The starting design is a nanobody (VHH) of 124 residues, modelled against TusB, a sulfurtransferase complex subunit from Gammaproteobacteria. Every structure here, and every gain, loss or tie, comes from computation rather than measurement.

Target sequence: MPALHLLANPEAARTCLLAASDGDAVLLIGDGVFARRIAGRSGIRFGVLKDDAASRGLEPMAGLEVLTYDGFVEWVANFAKTVTWR

Starting nanobody: QVKLEESGGGLVQAGGSLRLSCAASERNVKIHSMAWFRQAPGAEREFVAVILLKDGSAYYADSVKGRFTISRDNAKVTVYLQMNNLKREDTAVYFCAVRTRATVSLDAESYGYWGQGTQVTVSS

In silico complex, binder last:
């Protein structure tokens, strides 16, 4: 069952990646956007909330989808469960 | 389905300007973002610029920031790429691409619909 991982704490990034399976997605939210270097693992989609990245001065990058609130709703609807990493 | 028509390419001297257009038609699908990519001979397709149609937010490759501007026409599903201060390294086939997902991506692999391309040639 594919899971959507909401990474709100950059210090939880390693544990989040260990728990993630192929087909999962990781969405960086809040301060979790500072963990964006973890993007690029094959089999996992990586995203960042647009407003959270922008308010912290972070530019878009390859391998990391930028989600508006509509994009966030779309992701939540497309995964079987959500796991939050605070 | 989506069909794309690019126009506005051509031959221009270095330092000159061109304006590319991409008109999209959509049937039973909503376009959320439109992008320009370019491909020089022997190279991979590279990201140039992308715009979200809803709010006009735009993102650019570092190589074109300050010189290129992507814009949209609110009355139709059309985007433009204004290219100023053109350099020889800007010579490429320019492709319009659209995404029907509500996310923005800089990766060509994430785009499902592509135009045929328009040639831009910058001479010295």
């Amino acid at each position: 069952m594919p899971a959507l991982h909401l990474l709100a704490n950059p210090e939880a990034a390693r544990t989040c990646l260990l728990a993630a399976s192929d087909g999962d997605a990781v969405l960086l939210i809040g301060d979790g956007v500072f963990a964006r270097r973890i993007a690029g693992r094959s089999g996992i989609r990586f995203g960042v909330l647009k407003d959270d990245a922008a308010s912290r001065g972070l530019e878009p990058m390859a391998g990391l989808e930028v989600l508006t609130y509509d994009g966030f709703v779309e992701w939540v609807a497309n995964f079987a469960k959500t796991v939050t990493w605070r | 389905q989506v069909k794309l028509e690019e126009s506005g390419g051509g031959l221009v001297q270095a330092g000159g300007s061109l304006r590319l257009s991409c008109a999209a038609s959509e049937r039973n699908v909503k376009i959320h973002s439109m992008a320009w990519f370019r491909q020089a001979p022997g190279a991979e397709r590279e990201f140039v610029a992308v715009i979200l149609l809803k709010d006009g937010s735009a993102y650019y490759a570092d190589s074109v920031k300050g010189r290129f501007t992507i814009s949209r026409d609110n009355a139709k599903v059309t985007v433009y790429l204004q290219m100023n201060n053109l350099k020889r390294e800007d010579t490429a086939v320019y492709f319009c691409a659209v995404r029907t997902r509500a996310t923005v991506s800089l990766d060509a692999e994430s785009y499902g619909y592509w135009g045929q391309g328009t040639q831009v040639t910058v001479s010295s």

Residues are numbered sequentially along each chain, not by an antibody scheme. The nanobody's CDR3 runs along a target strand, with V104 pairing backbone to backbone with target V66. On one side, A102 meets the target helix carrying D70, G71 and E74. On the other, L106 and D107 rest on the target loop from P60 to G63. Salt bridges join binder K54, D55, K65 and R99 to target D70, K50, E59 and E65, respectively.

Each variant makes one or more swaps in the template, meaning the best nanobody design so far, and is compared with it.

What does D107R, a charge reversal in CDR3, do?

Result: The variant ranks worse. D107 lies against target A62 and hydrogen bonds to the backbone of G63, an arrangement that a long, positive arginine may be unable to copy. The variant has no reliable pose to confirm this, and the template stays.

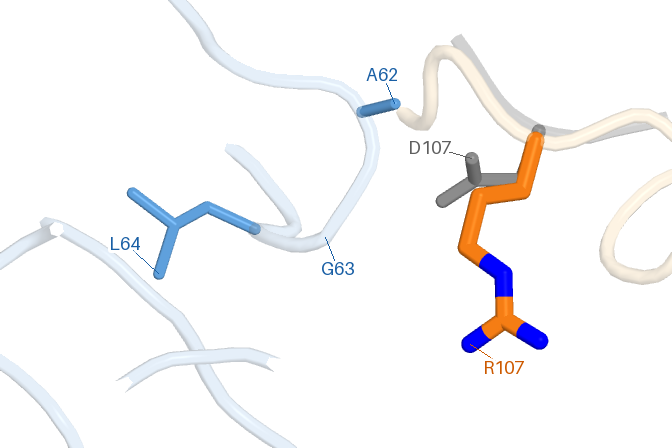
D107R beside target A62, G63 and L64, with the old side chain in gray, the new one in orange and target residues in blue. Each close-up shows one of several predicted models, with close polar atoms joined by dashes; a bond that most other predictions lack is treated as absent in the text.

How does S110H, further along CDR3, fare?

Result: Predicted binding is about the same. Serine has no steady contact, while the larger histidine reaches target E65. That added touch brings no clear benefit, so the swap is not kept.

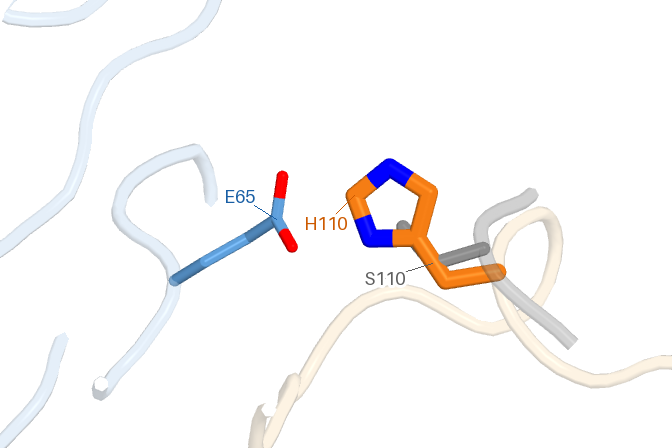
S110H with target E65.

What about S33A in CDR1, with A102R and S110N in CDR3?

Result: This variant is expected to be a weaker binder. R102 still touches target D70 and forms a salt bridge with E74, but A102's backbone hydrogen bonds with G71 and E74 are gone. Positions 33 and 110 make no steady contact before or after. The lost bonds may outweigh the new charge pair, though no swap is tested alone.

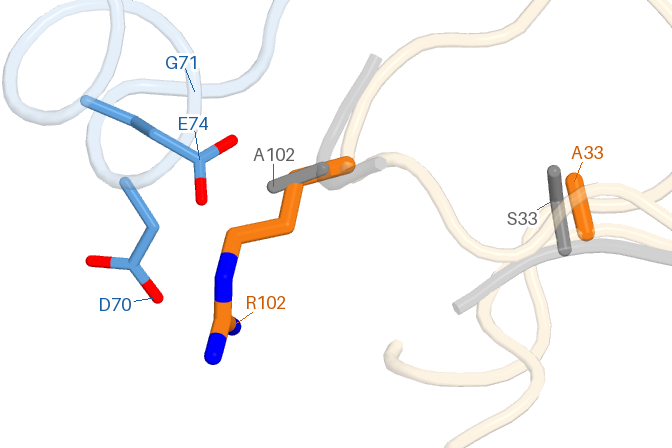
A102R and S33A with target D70, G71 and E74.

How do the CDR3 swaps R99H, A102F and D107E compare with the template?

Result: They rank far worse, and the complex cannot be placed with confidence. Mostly neutral histidine may give up R99's salt bridge with target E65, phenylalanine may crowd the helix at D70 and G71, and glutamate may overreach D107's bond to G63.

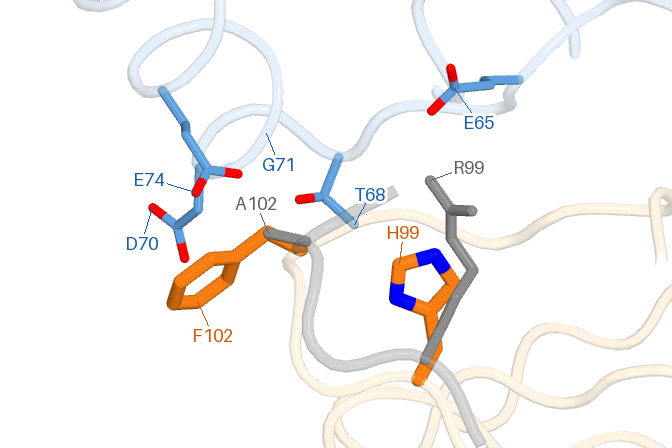
A102F and R99H with target E65, T68, D70, G71 and E74.

What follows from S57T in CDR2, with R99D and L106R in CDR3?

Result: The set is predicted to impair binding. In the template, S57 hydrogen bonds to target K50, R99 pairs with E65, and L106 lies on P60 and M61. The new pose is uncertain, but an acid facing E65 and a charge on that nonpolar patch are both plausible costs.

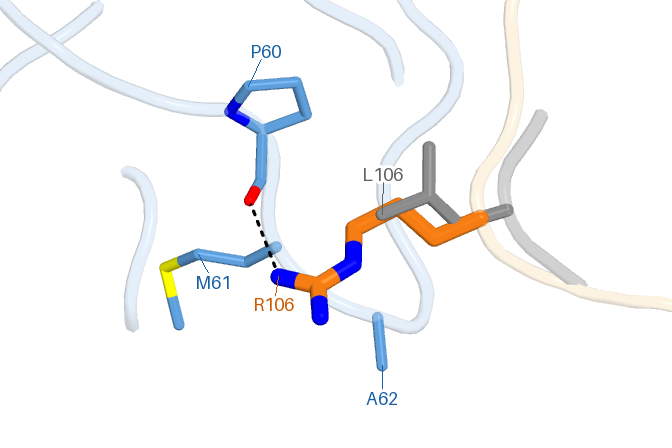
L106R with target P60, M61 and A62.

What if CDR3 takes R101Y, T103L and L106I?

Result: The variant is expected to be a much weaker binder and has no dependable pose. Tyrosine removes a positive charge near target R45, which might seem helpful. However, leucine cannot make T103's hydrogen bond to E65, and isoleucine branches differently from L106 against P60 and M61. Which swap matters is unresolved.

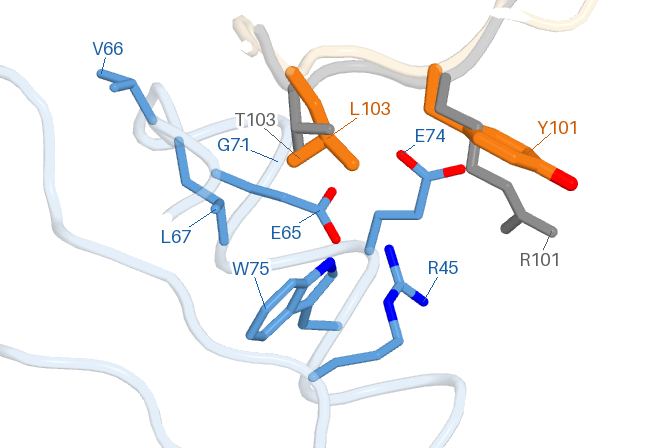
T103L and R101Y with target R45, E65, L67, E74 and W75.

What is the effect of L52Q in CDR2, with A102S and V104D in CDR3?

Result: The variant ranks far worse, with no trustworthy placement. L52 only grazes target T68, whereas A102 meets the helix and V104 pairs with V66. All three become more polar, and burying aspartate beside the target strand may be especially costly.

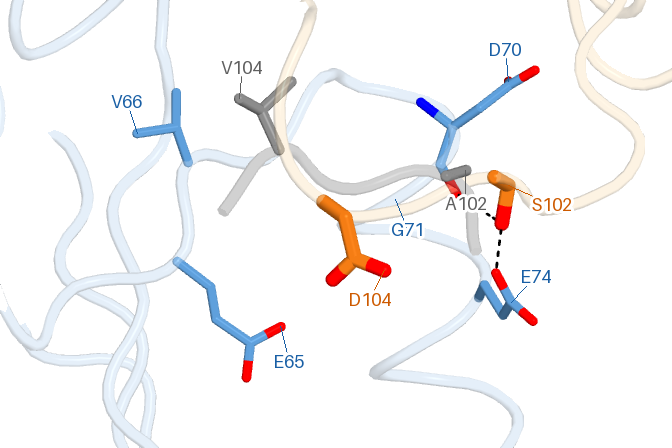
A102S and V104D with target E65, V66, D70, G71 and E74.

Where do A102P, V104Y and S110H, all in CDR3, leave the design?

Result: Together they are predicted to improve binding, and this variant becomes the template. P102 sits against target D70 and G71, trading alanine's backbone bonds to the helix for one to T68. Y104 keeps the backbone pairing with V66 and adds packing against P60 and V66. H110 touches E65, while binder S57 loses its bond to target K50.

Proline may stiffen the loop while tyrosine covers more nonpolar surface. Since S110H was neutral alone, the gain probably involves one or both of them.

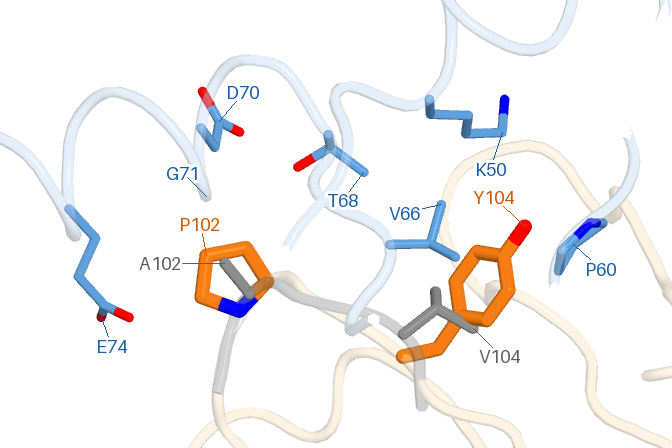
A102P and V104Y with target P60, V66, T68, D70 and G71.

What does T103M do in the middle of CDR3?

Result: It is expected to make a much stronger binder and is carried forward. Threonine hydrogen bonds to target E65 and touches L67. Methionine gives up that bond, keeps L67 and reaches W75. This single swap suggests that a long, flexible, nonpolar side chain filling this patch is worth more than the polar contact.

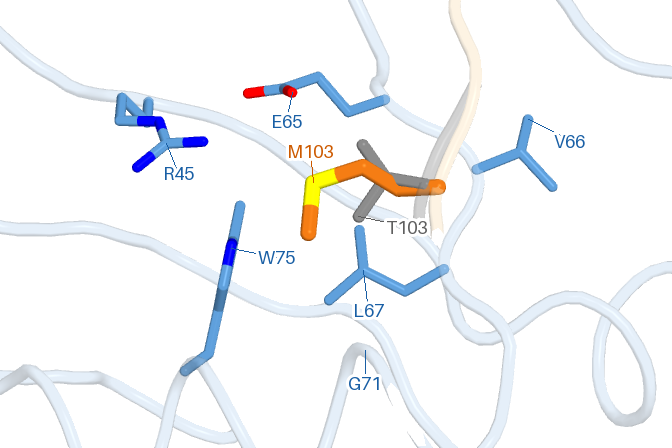
T103M with target E65, L67 and W75.

How does the template respond to L52P and D55P in CDR2, with R101W in CDR3?

Result: The variant ranks far worse, and its binding position is unclear. In the template, L52 now rests on target K50 and T68, D55 pairs with K50, and R101 pairs with E74. The swaps remove the charges behind both salt bridges, and two prolines may distort CDR2.

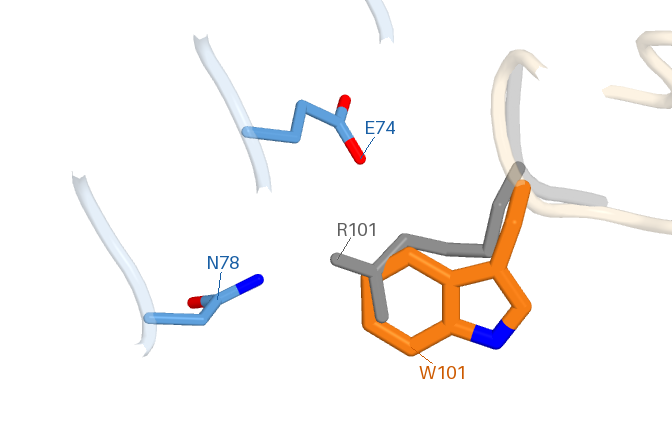
R101W with target E74 and N78, the variant laid onto the template's pose.

What about H32Y in CDR1, with R99K and A108P in CDR3?

Result: This variant ranks better and takes over as the template. K99 keeps the salt bridge with target E65 without arginine's close approach to the like-charged R45. Positions 32 and 108 have no steady target contact before or after. Elsewhere, binder R101 gains packing on target E74, and binder D55 loses its salt bridge with target K50. Reduced repulsion or better loop shape could explain the gain, but neither is isolated.

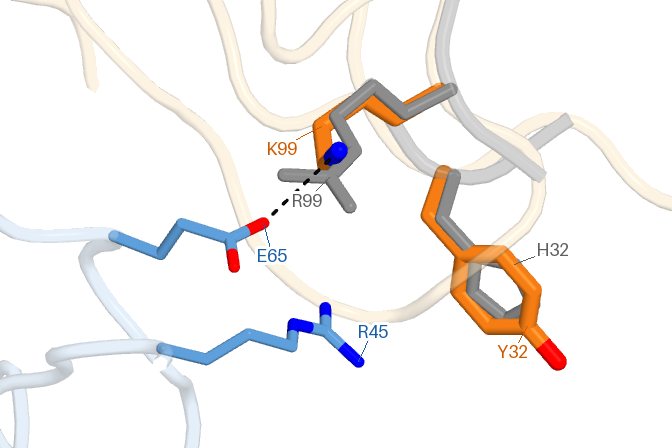
R99K and H32Y with target R45 and E65.

What happens with P102T, M103I and Y104A, three neighbors in CDR3?

Result: They are predicted to impair binding severely, and no convincing pose emerges. Threonine lacks the ring that P102 sets against target D70 and G71, isoleucine may fall short of W75, and alanine cannot cover P60 and V66 as tyrosine does.

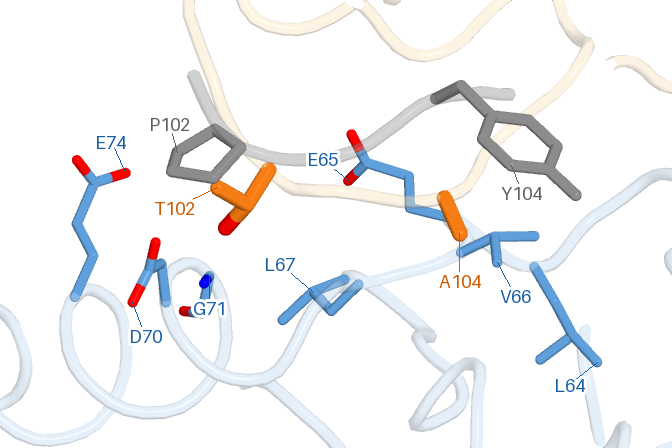
P102T and Y104A with target V66, L67, D70 and G71, the variant laid onto the template's pose.

How does D55S in CDR2 fare with P102M and L106N in CDR3?

Result: A much weaker binder is expected, with its pose unresolved. D55 now only brushes target K50, so the other swaps are likelier causes. Methionine frees the backbone where P102 bonds to T68, and asparagine offers a polar group to P60 and M61.

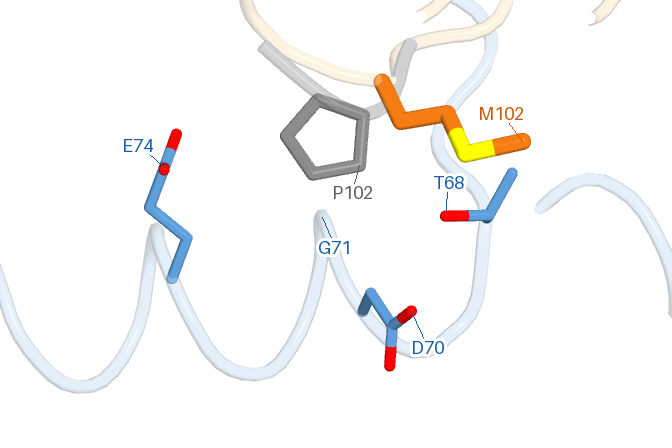
P102M with target T68, D70, G71 and E74, the variant laid onto the template's pose.

What comes of S57W in CDR2, with Y104H and D107S in CDR3?

Result: The variant ranks far worse. W57 lies on target K50 and P60, where serine only skimmed K50. H104 keeps both kinds of contact with V66 but exchanges P60 for K50. S107 retains the bond to G63 and leaves A62. Binder M103 and H110 gain contacts, while L52 and R101 lose packing on target T68 and E74. This mixed picture does not readily explain so large a drop.

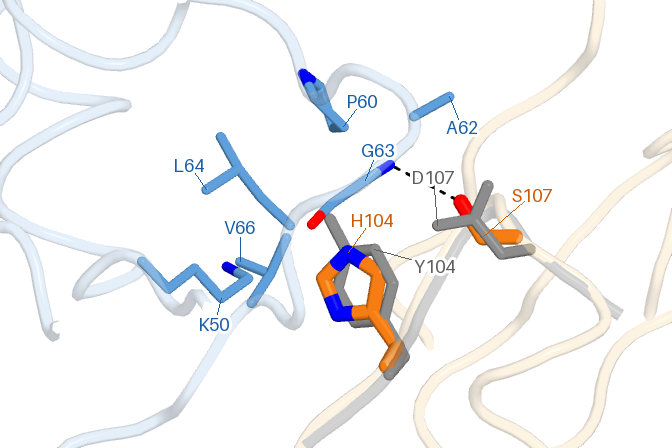
Y104H and D107S with target K50, P60, A62, G63 and V66.

What do L52W and S57T in CDR2 do alongside R101Y in CDR3?

Result: They are predicted to impair binding greatly. W52 keeps target T68 but loses K50, and T57 has no steady contact. Y101 only grazes E74, where arginine formed a salt bridge. Binder K54 and K65 also lose their bridges to target D70 and E59. New packing by P102 on target E74 and Y104 on target K50 apparently cannot compensate.

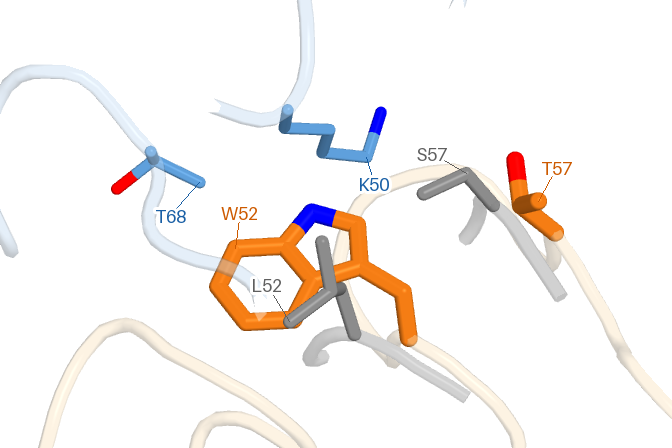
L52W and S57T with target K50 and T68.

How does CDR3 take Y104D, S105G and H110T?

Result: The variant ranks far worse and cannot be positioned reliably. Aspartate replaces the ring covering target P60 and V66 with a charge. S105 has only faint contact with L64 and E65, but glycine could loosen the loop. Threonine may also miss H110's contact with E65.

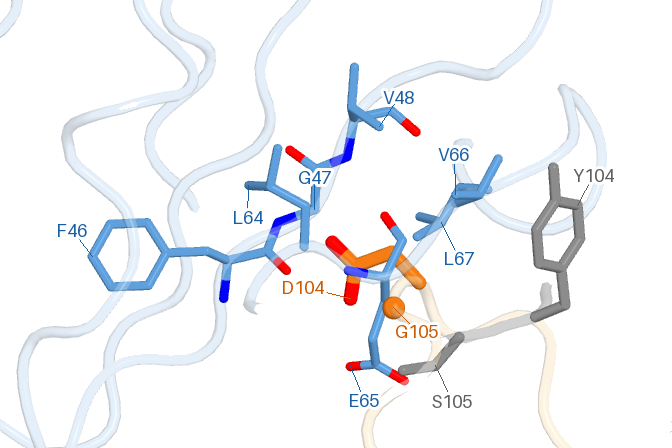
Y104D and S105G with target L64, E65, V66 and L67, the variant laid onto the template's pose.

What does D107I, in CDR3, do on its own?

Result: It is expected to make a weaker binder. Isoleucine still touches target A62, but its side chain cannot hydrogen bond to the backbone of G63. Binder R101 also loses packing on target E74. As with D107R, the outcome suggests that a short polar side chain suits this loop.

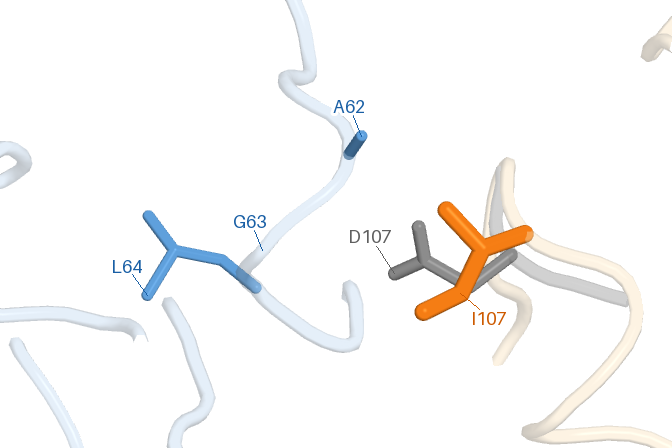
D107I with target A62, G63 and L64.

What about K54R in CDR2, with Y104F and S105G in CDR3?

Result: The variant ranks far worse, without a credible pose. Arginine could in principle keep K54's salt bridge with target D70, and phenylalanine keeps the ring that covers P60 and V66, so the template's contacts offer little explanation. Added flexibility from glycine is one possibility, though S105G is never tested alone.

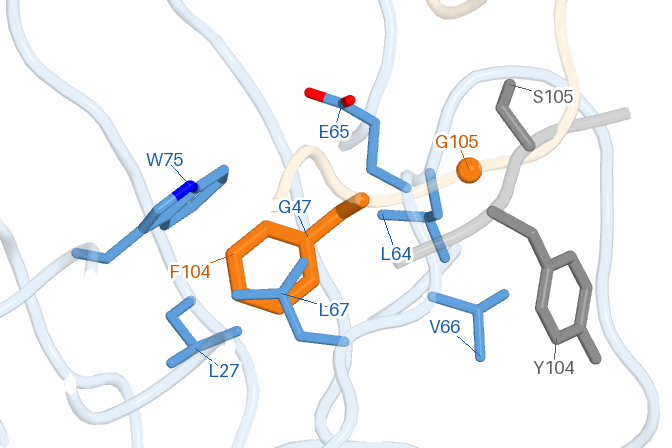
Y104F and S105G with target L64, E65, V66 and L67, the variant laid onto the template's pose.

The best design overall carries H32Y, R99K, A102P, T103M, V104Y, A108P and S110H. It ranks far better than the start, and its interface is predicted with confidence.

Final nanobody: QVKLEESGGGLVQAGGSLRLSCAASERNVKIYSMAWFRQAPGAEREFVAVILLKDGSAYYADSVKGRFTISRDNAKVTVYLQMNNLKREDTAVYFCAVKTRPMYSLDPEHYGYWGQGTQVTVSS

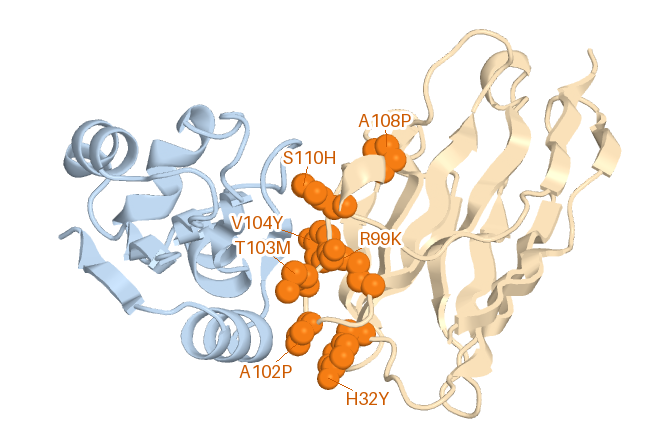
The whole final complex, with the target in pale blue, the binder in pale orange and side chains that differ from the start as orange spheres.

Against TusB, the predictions favor a CDR3 that pairs with the strand at target V66 and packs on both sides of it. The clearest preference is for a long, nonpolar methionine at binder position 103, reaching target L67 and W75. Around it, the best design places a compact proline at 102 against target T68, D70 and G71, an aromatic tyrosine at 104 over target P60 and V66, and leucine at 106 on target P60 and M61. At 107, aspartate, bonded to the backbone of target G63, is favored over arginine or isoleucine.

Around this core, the favored design meets the target's acids with positive side chains: binder K54 with target D70, K65 with E59, K99 with E65, and R101 with E74. The predictions argue against removing those charges, placing charged or small polar residues at 104 or 106, adding prolines or tryptophans to CDR2, and putting glycine at 105. These cautions come from combined swaps, so they are less certain than the lessons at 103 and 107.